Target, an HTH arsR-type domain-containing protein from Bacteroidota: MSEELVNQNELEKAAFVLKTIAHPTRLAIIDYLGKVGRKSVSEISADLKLEQSLTSHHLSTMKLKGVLGSAREGKNMYYFLKLLEVTQILSCIDNCKLTFSIND

Starting design, a 74-residue minibinder: SSASARQIRRLRRLRKKLQRALRKLAKALRRFNRRRRKDPKKPSKEDIKELSDAMSEVSDLLDEFQAEVKKAEG

The predicted pose of the binder on its target:
């Protein structure tokens, strides 16, 4: 059992994050926030040319799922990428690829 | 181990599929990052969809793999 798995807990975390971000619009938002840091819903929707209600939906979902964080400043909610969690998942994917490829 | 021989064969098959899907995802991710650096107005809608599809494939296989592990534990 354990020889065929690297880590079941890490695989569960990877599946959860990948399922959350495996949407073209969400990936565009994640790529944007990775470049610019933190932005409000209106700034994100304007810069990416997305409808604001759609943008707000994706942002709130990704926040609930732990991919994004948010901070309120005045009347605005600002969103940002939780780099630690995303980096950990991406590093896990790279490690799994390296581990599995050794079998050659 | 309490897992049957049938369950172990299924896990190994899923692991092989997962390894191929992870290689596709890593390749798509490297391509996406490379094109983004060369031209900030890229990646295209096609590049984003390719990455999204690769991520979905890995996610689906991970879910299937986890379901099979839970059967073996269970």
């Amino acid at each position: 059992m354990s020889e065929e798995l690297v880590n079941q807990n890490e695989l569960e975390k990877a599946a959860f994050v990948l399922k959350t971000i495996a949407h073209p619009t969400r990936l565009a938002i994640i790529d944007y926030l990775g470049k610019v840091g933190r932005k409000s819903v209106s700034e994100i929707s304007a810069d990416l040319k997305l409808e604001q209600s759609l943008t707000s939906h994706h942002l709130s979902t990704m926040k609930l799922k732990g991919v994004l964080g948010s901070a309120r400043e005045g009347k605005n909610m600002y969103y940002f990428l939780k780099l630690l969690e995303v980096t950990q998942i991406l590093s896990c994917i790279d490690n799994c690829k390296l581990t599995f490829s050794i079998n050659d | 181990s309490s897992a049957s021989a049938r369950q172990i064969r299924r896990l190994r098959r899923l692991r092989k599929k997962l390894q191929r899907a992870l290689r596709k995802l890593a390749k798509a991710l490297r391509r996406f990052n490379r094109r983004r650096r060369k031209d900030p107005k890229k990646p295209s809608k096609e590049d984003i969809k390719e990455l999204s599809d690769a991520m979905s494939e890995v996610s689906d296989l991970l879910d299937e793999f986890q379901a099979e592990v839970k059967k073996a534990e269970g």

The site is largely helical. In the starting complex, the binder's second helix lies along the target's Leu11, Ala15, Leu18, Ile21, Ala22, Pro24 and Leu27, a nonpolar stretch bordered by Glu12 and Lys19. The first helix meets target Ile93, Phe100 and Asp31, and the loop after it reaches target Asp31 and Lys35. All structures and outcomes are computed predictions, with no laboratory measurement behind them. Each trial mutates the best binder so far, called the baseline, and is compared with it.

Trial 1 changes phenylalanine 32 to glycine in the first helix, removing a ring that rests against target Asp31. With the glycine in place, predicted binding is weaker than for the baseline, and the mutation is dropped. The variant cannot be placed on the target with confidence. Glycine offers no side chain for packing and tends to loosen helices, and either effect could account for the loss.

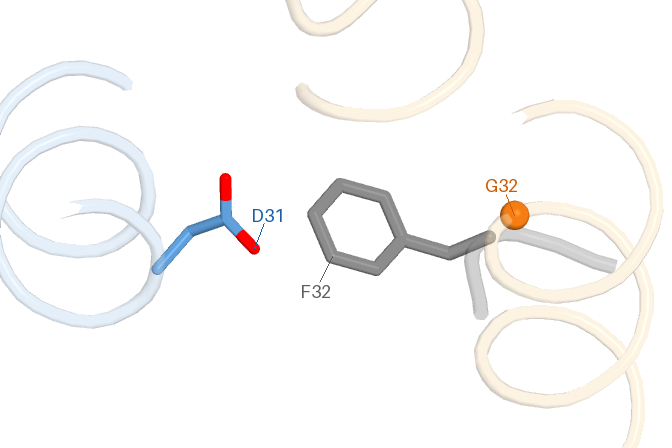
Phenylalanine 32 to glycine, overlaid on the earlier pose, with the old side chain in gray, the new residue in orange and target Asp31 in blue. Dashes in these pictures mark polar contacts in a single prediction; the description keeps to bonds found in a majority of the models.

Trial 2 changes methionine 55 to serine in the second helix, where the methionine sits among target Leu18, Ile21, Ala22 and Leu27. Given this mutation, binding is expected to diminish, so methionine stays. No reliable pose emerges. A short, polar serine probably leaves this hydrophobic patch unfilled.

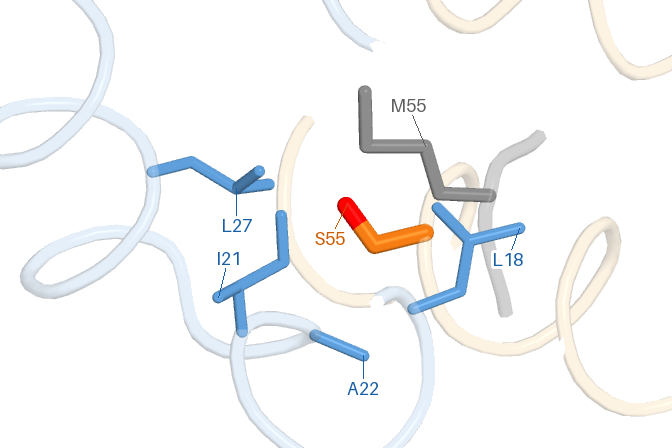
Methionine 55 to serine, with target Leu18, Ile21, Ala22 and Leu27.

Trial 3 combines leucine 22 to lysine in the first helix with isoleucine 48 to alanine in the second. The leucine touches target Ile93 and Phe100, and the isoleucine touches target Pro24. When both mutations are introduced, the modelled complex is tighter, and it becomes the baseline. Lys22 lies against target Ile93 and Asp94, while Ala48 still meets Pro24. The pose shifts, bringing binder Ile8, Leu18 and Ser52 onto target Ile102, Leu98 and Ala22, respectively, and taking binder Phe65 off target Leu11. Lysine may suit this boundary between nonpolar and acidic surface, but neither mutation can be credited alone.

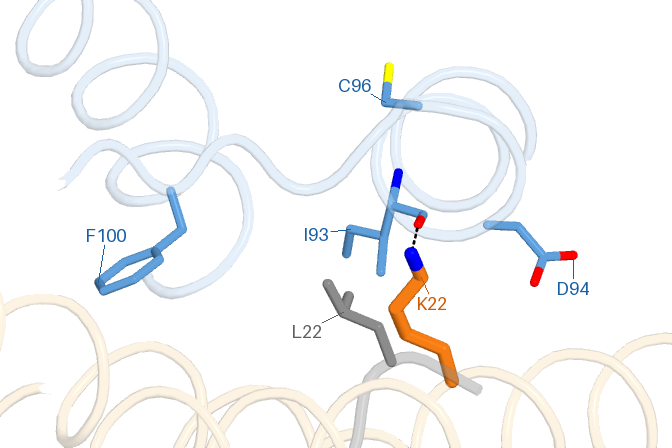
Leucine 22 to lysine, with target Ile93, Asp94, Cys96 and Phe100.

Trial 4 evaluates valine 69 to leucine and glutamate 73 to tyrosine, near the end of the second helix, where both original residues only graze target Gln8. This binder is predicted to bind about as strongly as the baseline and is not kept. Neither larger side chain finds a lasting contact. Binder Phe65 regains target Leu11, but binder Ile8 and Leu18 lose target Ile102 and Leu98, changes that may offset one another.

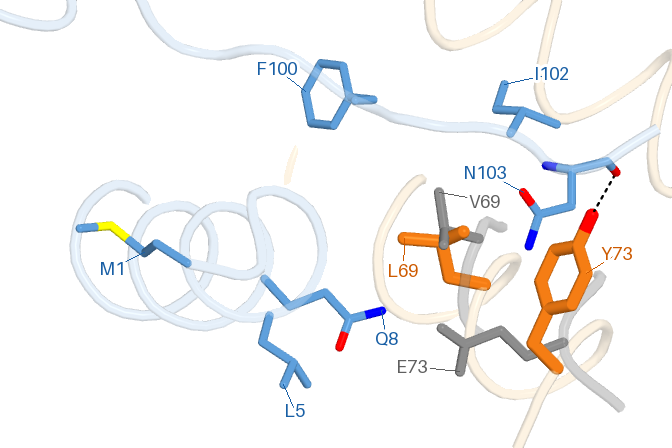
Valine 69 to leucine and glutamate 73 to tyrosine, with target residues including Leu5, Gln8, Phe100 and Ile102.

Trial 5 changes leucine 62 to histidine at a second-helix position that contacts target Leu11 and Ala15. With histidine in place, computed binding is far weaker, and leucine is retained. The variant has no dependable pose. A polar, rigid ring is probably a poor substitute for an aliphatic side chain on this nonpolar surface.

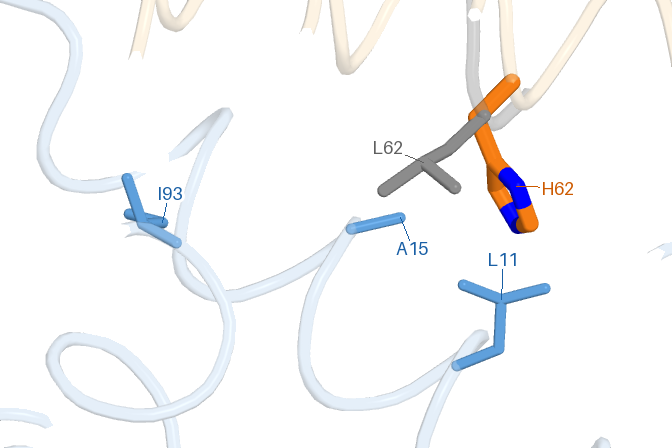
Leucine 62 to histidine, with target Leu11, Ala15 and Ile93.

Trial 6 changes alanine 26 to glycine in the first helix, where the alanine has no persistent contact with the target. Given this mutation, expected binding is essentially unaltered, and the baseline stands. Gly26 brushes target Leu90, and binder Phe65 picks up target Leu11. The alanine's methyl group appears to contribute little.

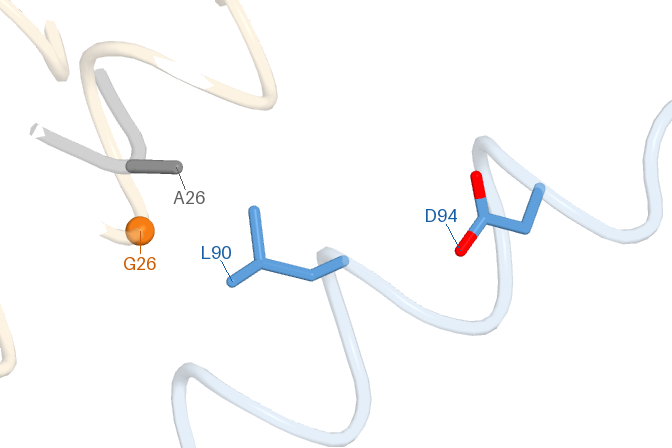
Alanine 26 to glycine, with target Leu90 and Asp94.

Trial 7 changes leucine 25 to isoleucine, at a first-helix contact with target Leu90. When isoleucine is introduced, the predicted complex is about as tight as before, so leucine stays. Ile25 meets the same target leucine, and binder Val69 gains target Phe100. The similarly sized hydrophobic side chains seem interchangeable here.

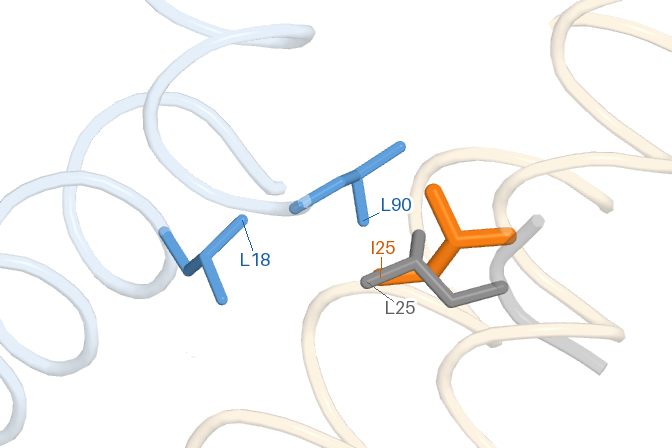
Leucine 25 to isoleucine, with target Leu18 and Leu90.

Trial 8 evaluates leucine 25 to lysine together with alanine 48 to isoleucine, replacing residues that touch target Leu90 and Pro24, respectively. This binder is predicted to bind far more weakly than the baseline and is discarded. Its placement is uncertain. A charge against target Leu90 is a plausible cause, since the starting design accommodates Ile48, but the trial does not separate the mutations.

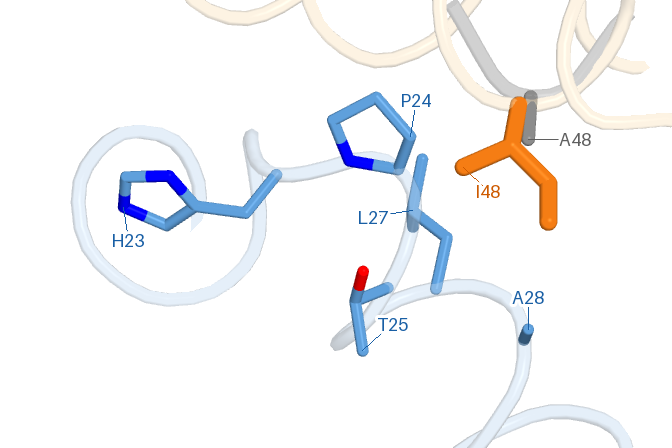
Alanine 48 to isoleucine, overlaid on the earlier pose, with target His23, Pro24, Thr25, Leu27 and Ala28.

Trial 9 changes leucine 29 to aspartate, one helical turn beyond binder Leu25 and also against target Leu90. With aspartate in place, predicted binding is about the same, and the mutation is not adopted. Asp29 lies against target Val86, while binder Lys22 now reaches target Leu90. That compensation may explain why losing a hydrophobic side chain costs so little.

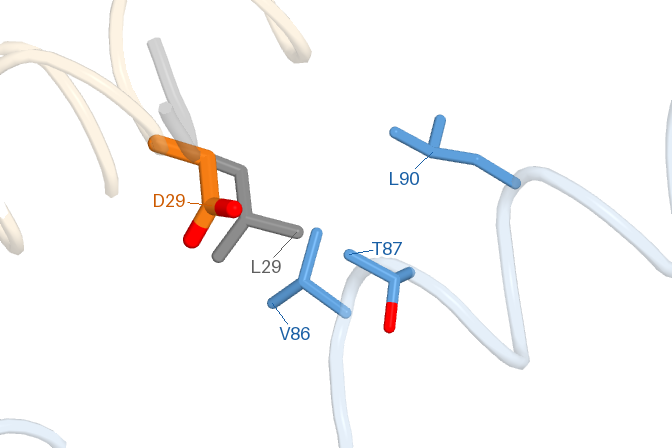
Leucine 29 to aspartate, with target Val86, Thr87 and Leu90.

Trial 10 pairs lysine 22 to tyrosine with phenylalanine 32 to asparagine. The lysine contacts target Ile93 and Asp94, and the phenylalanine contacts target Asp31. Given both mutations, binding is expected to be greatly diminished, and neither is kept. No trustworthy pose is found. Losing the ring at position 32 may hurt, as in trial 1, and so may losing the positive charge beside target Asp94, but their shares are unknown.

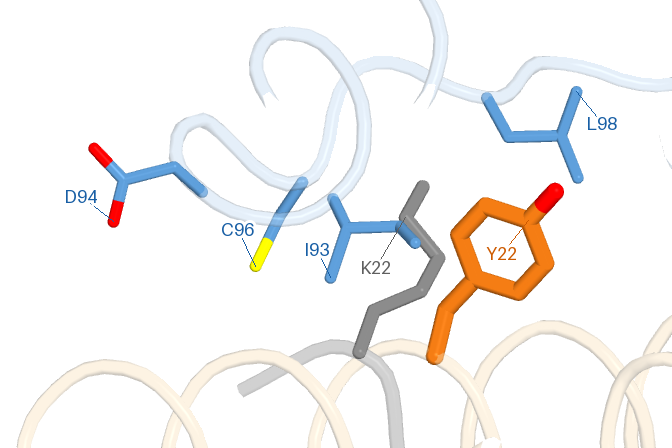
Lysine 22 to tyrosine, with target Ile93, Asp94, Cys96 and Leu98.

Trial 11 changes lysine 41 to glycine in the loop between the helices, where the lysine makes no stable target contact. When glycine is introduced, the modelled complex is tighter, and this variant becomes the baseline. Gly41 has no stable contact either, while target Phe100 gains binder Ile8 and loses binder Phe65. The contacts do not clearly explain the gain, although a more flexible loop might help the helices settle.

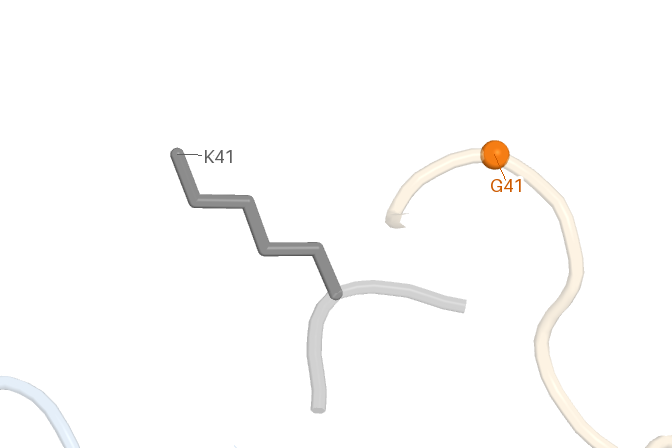
Lysine 41 to glycine, with the earlier binder overlaid on the new pose and no target residue near enough to draw.

Trial 12 evaluates leucine 11 to valine with alanine 26 to glycine, both in the first helix. The leucine rests on target Phe100, and the alanine now grazes target Leu90. Computed binding roughly matches the baseline, which is retained. In a shifted pose, Val11 meets target Ile102 and Gly26 brushes target Asp94. Binder Leu25 moves from target Leu90 to Ile93, and binder Lys49 gains target Pro24. Binder Ile8 leaves target Phe100, and binder Lys22 loses a salt bridge to target Asp94. The gains and losses apparently balance.

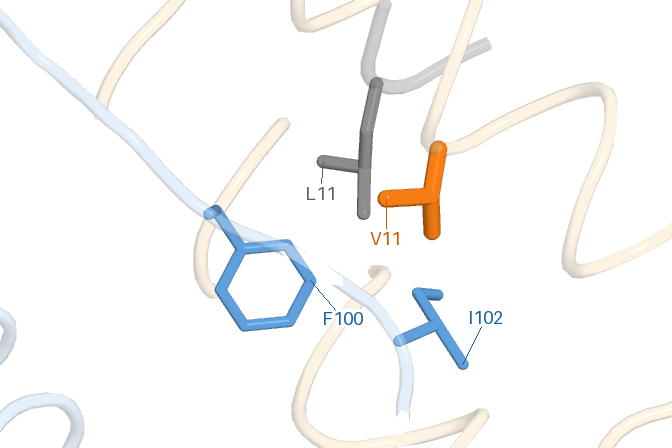
Leucine 11 to valine, with target Phe100 and Ile102.

Trial 13 changes glutamine 66 to leucine in the second helix. The glutamine touches target Leu11 and hydrogen-bonds to the backbone and side chain of target Gln8. With leucine in place, predicted binding is stronger, and the mutation joins the baseline. Leu66 fits against target Gln8, Leu11 and Glu12, while binder Glu73 now hydrogen-bonds to that Gln8. Extending the helix's hydrophobic face probably outweighs the lost hydrogen bonds, particularly when another residue supplies a polar partner.

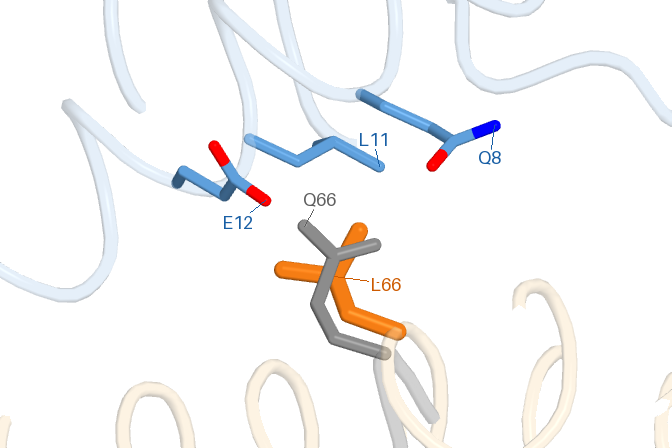
Glutamine 66 to leucine, with target Gln8, Leu11 and Glu12.

Trial 14 combines arginine 36 to glutamine with glutamate 73 to glutamine. The loop arginine forms a salt bridge with target Asp31 but lies against the positive target Lys35. The glutamate bonds to target Gln8 but sits near the negative target Glu4. Given both mutations, expected binding is about unchanged, and neither is carried forward. Gln36 still touches target Asp31 and makes a backbone hydrogen bond to Lys35, while Gln73 hydrogen-bonds to target Glu4 and Gln8. Relief of like-charge repulsion may compensate for the lost salt bridge.

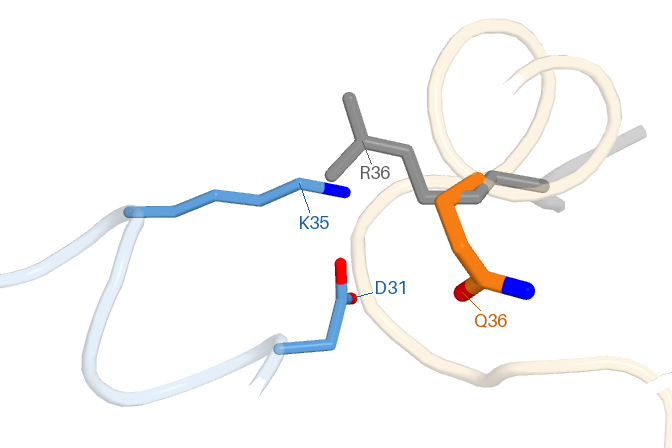
Arginine 36 to glutamine, with target Asp31 and Lys35.

Trial 15 changes methionine 55 to phenylalanine, amid target Leu18, Ile21, Ala22 and Leu27. When the ring is introduced, the predicted complex is far weaker, so methionine remains. Phe55 touches the same residues, while binder Ser59 gains target Leu18 and binder Arg36 loses its packing against target Lys35. These small changes do not explain so large a loss. Since serine also fares worse, the patch probably favors methionine's particular size and flexibility.

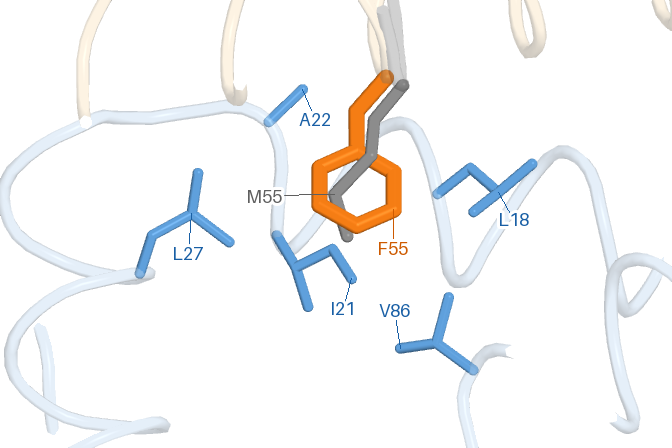
Methionine 55 to phenylalanine, with target Leu18, Ile21, Ala22, Leu27 and Val86.

Trial 16 evaluates lysine 70 to arginine, at a second-helix salt bridge with target Glu12. This binder is predicted to bind about as strongly as the baseline, and lysine is kept. Arg70 preserves the bridge, and binder Phe65 gains target Val6. Either positive side chain seems to serve.

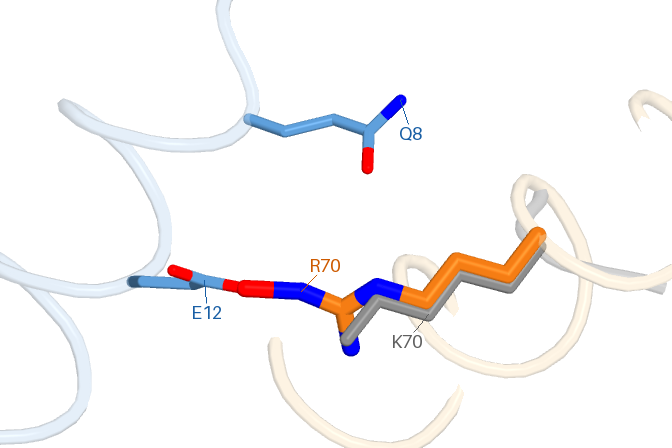
Lysine 70 to arginine, with the earlier binder overlaid on the new pose beside target Gln8 and Glu12.

The best design overall comes from trial 13. It carries leucine 22 to lysine, lysine 41 to glycine, isoleucine 48 to alanine and glutamine 66 to leucine. Its interface is modelled with confidence, and its predicted binding is far stronger than that of the starting design.

Final sequence: SSASARQIRRLRRLRKKLQRAKRKLAKALRRFNRRRRKDPGKPSKEDAKELSDAMSEVSDLLDEFLAEVKKAEG

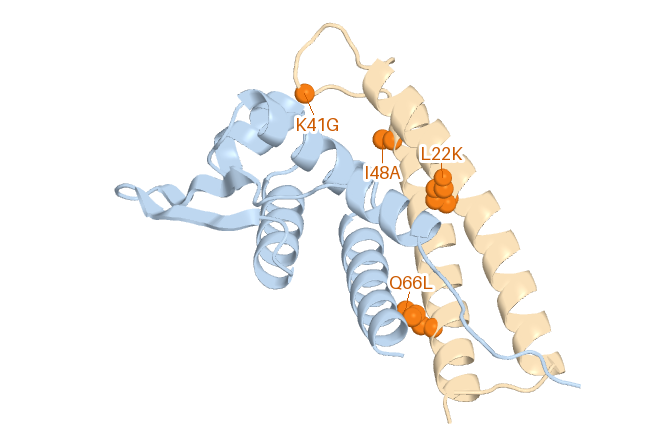
The final complex, with the target in pale blue, the binder in pale orange and the side chains that differ from the start as orange spheres.

The predictions favor an aliphatic face on the binder's second helix: flexible Met55 against target Leu18, Ile21, Ala22 and Leu27, Leu62 against target Leu11 and Ala15, and Leu66 extending toward target Gln8. On the first helix, they favor Phe32 beside target Asp31 and accept leucine or isoleucine at position 25 against target Leu90. Binder Lys22, spanning target Ile93 and Asp94, is favored jointly with a small Ala48 at target Pro24, and glycine is preferred to lysine at loop position 41. Around this core, binder Ser52 hydrogen-bonds to the target backbone and binder Asp63 pairs with target Lys19, though neither is tested, while lysine or arginine at position 70 pairs with target Glu12.

The predictions disfavor serine or phenylalanine at binder position 55, histidine at 62 and glycine at 32. Lys25 with Ile48, and Tyr22 with Asn32, are strongly disfavored as pairs. The substitutions tried at binder positions 11, 26, 29, 36, 69 and 73, several only in combination, leave predicted binding about the same.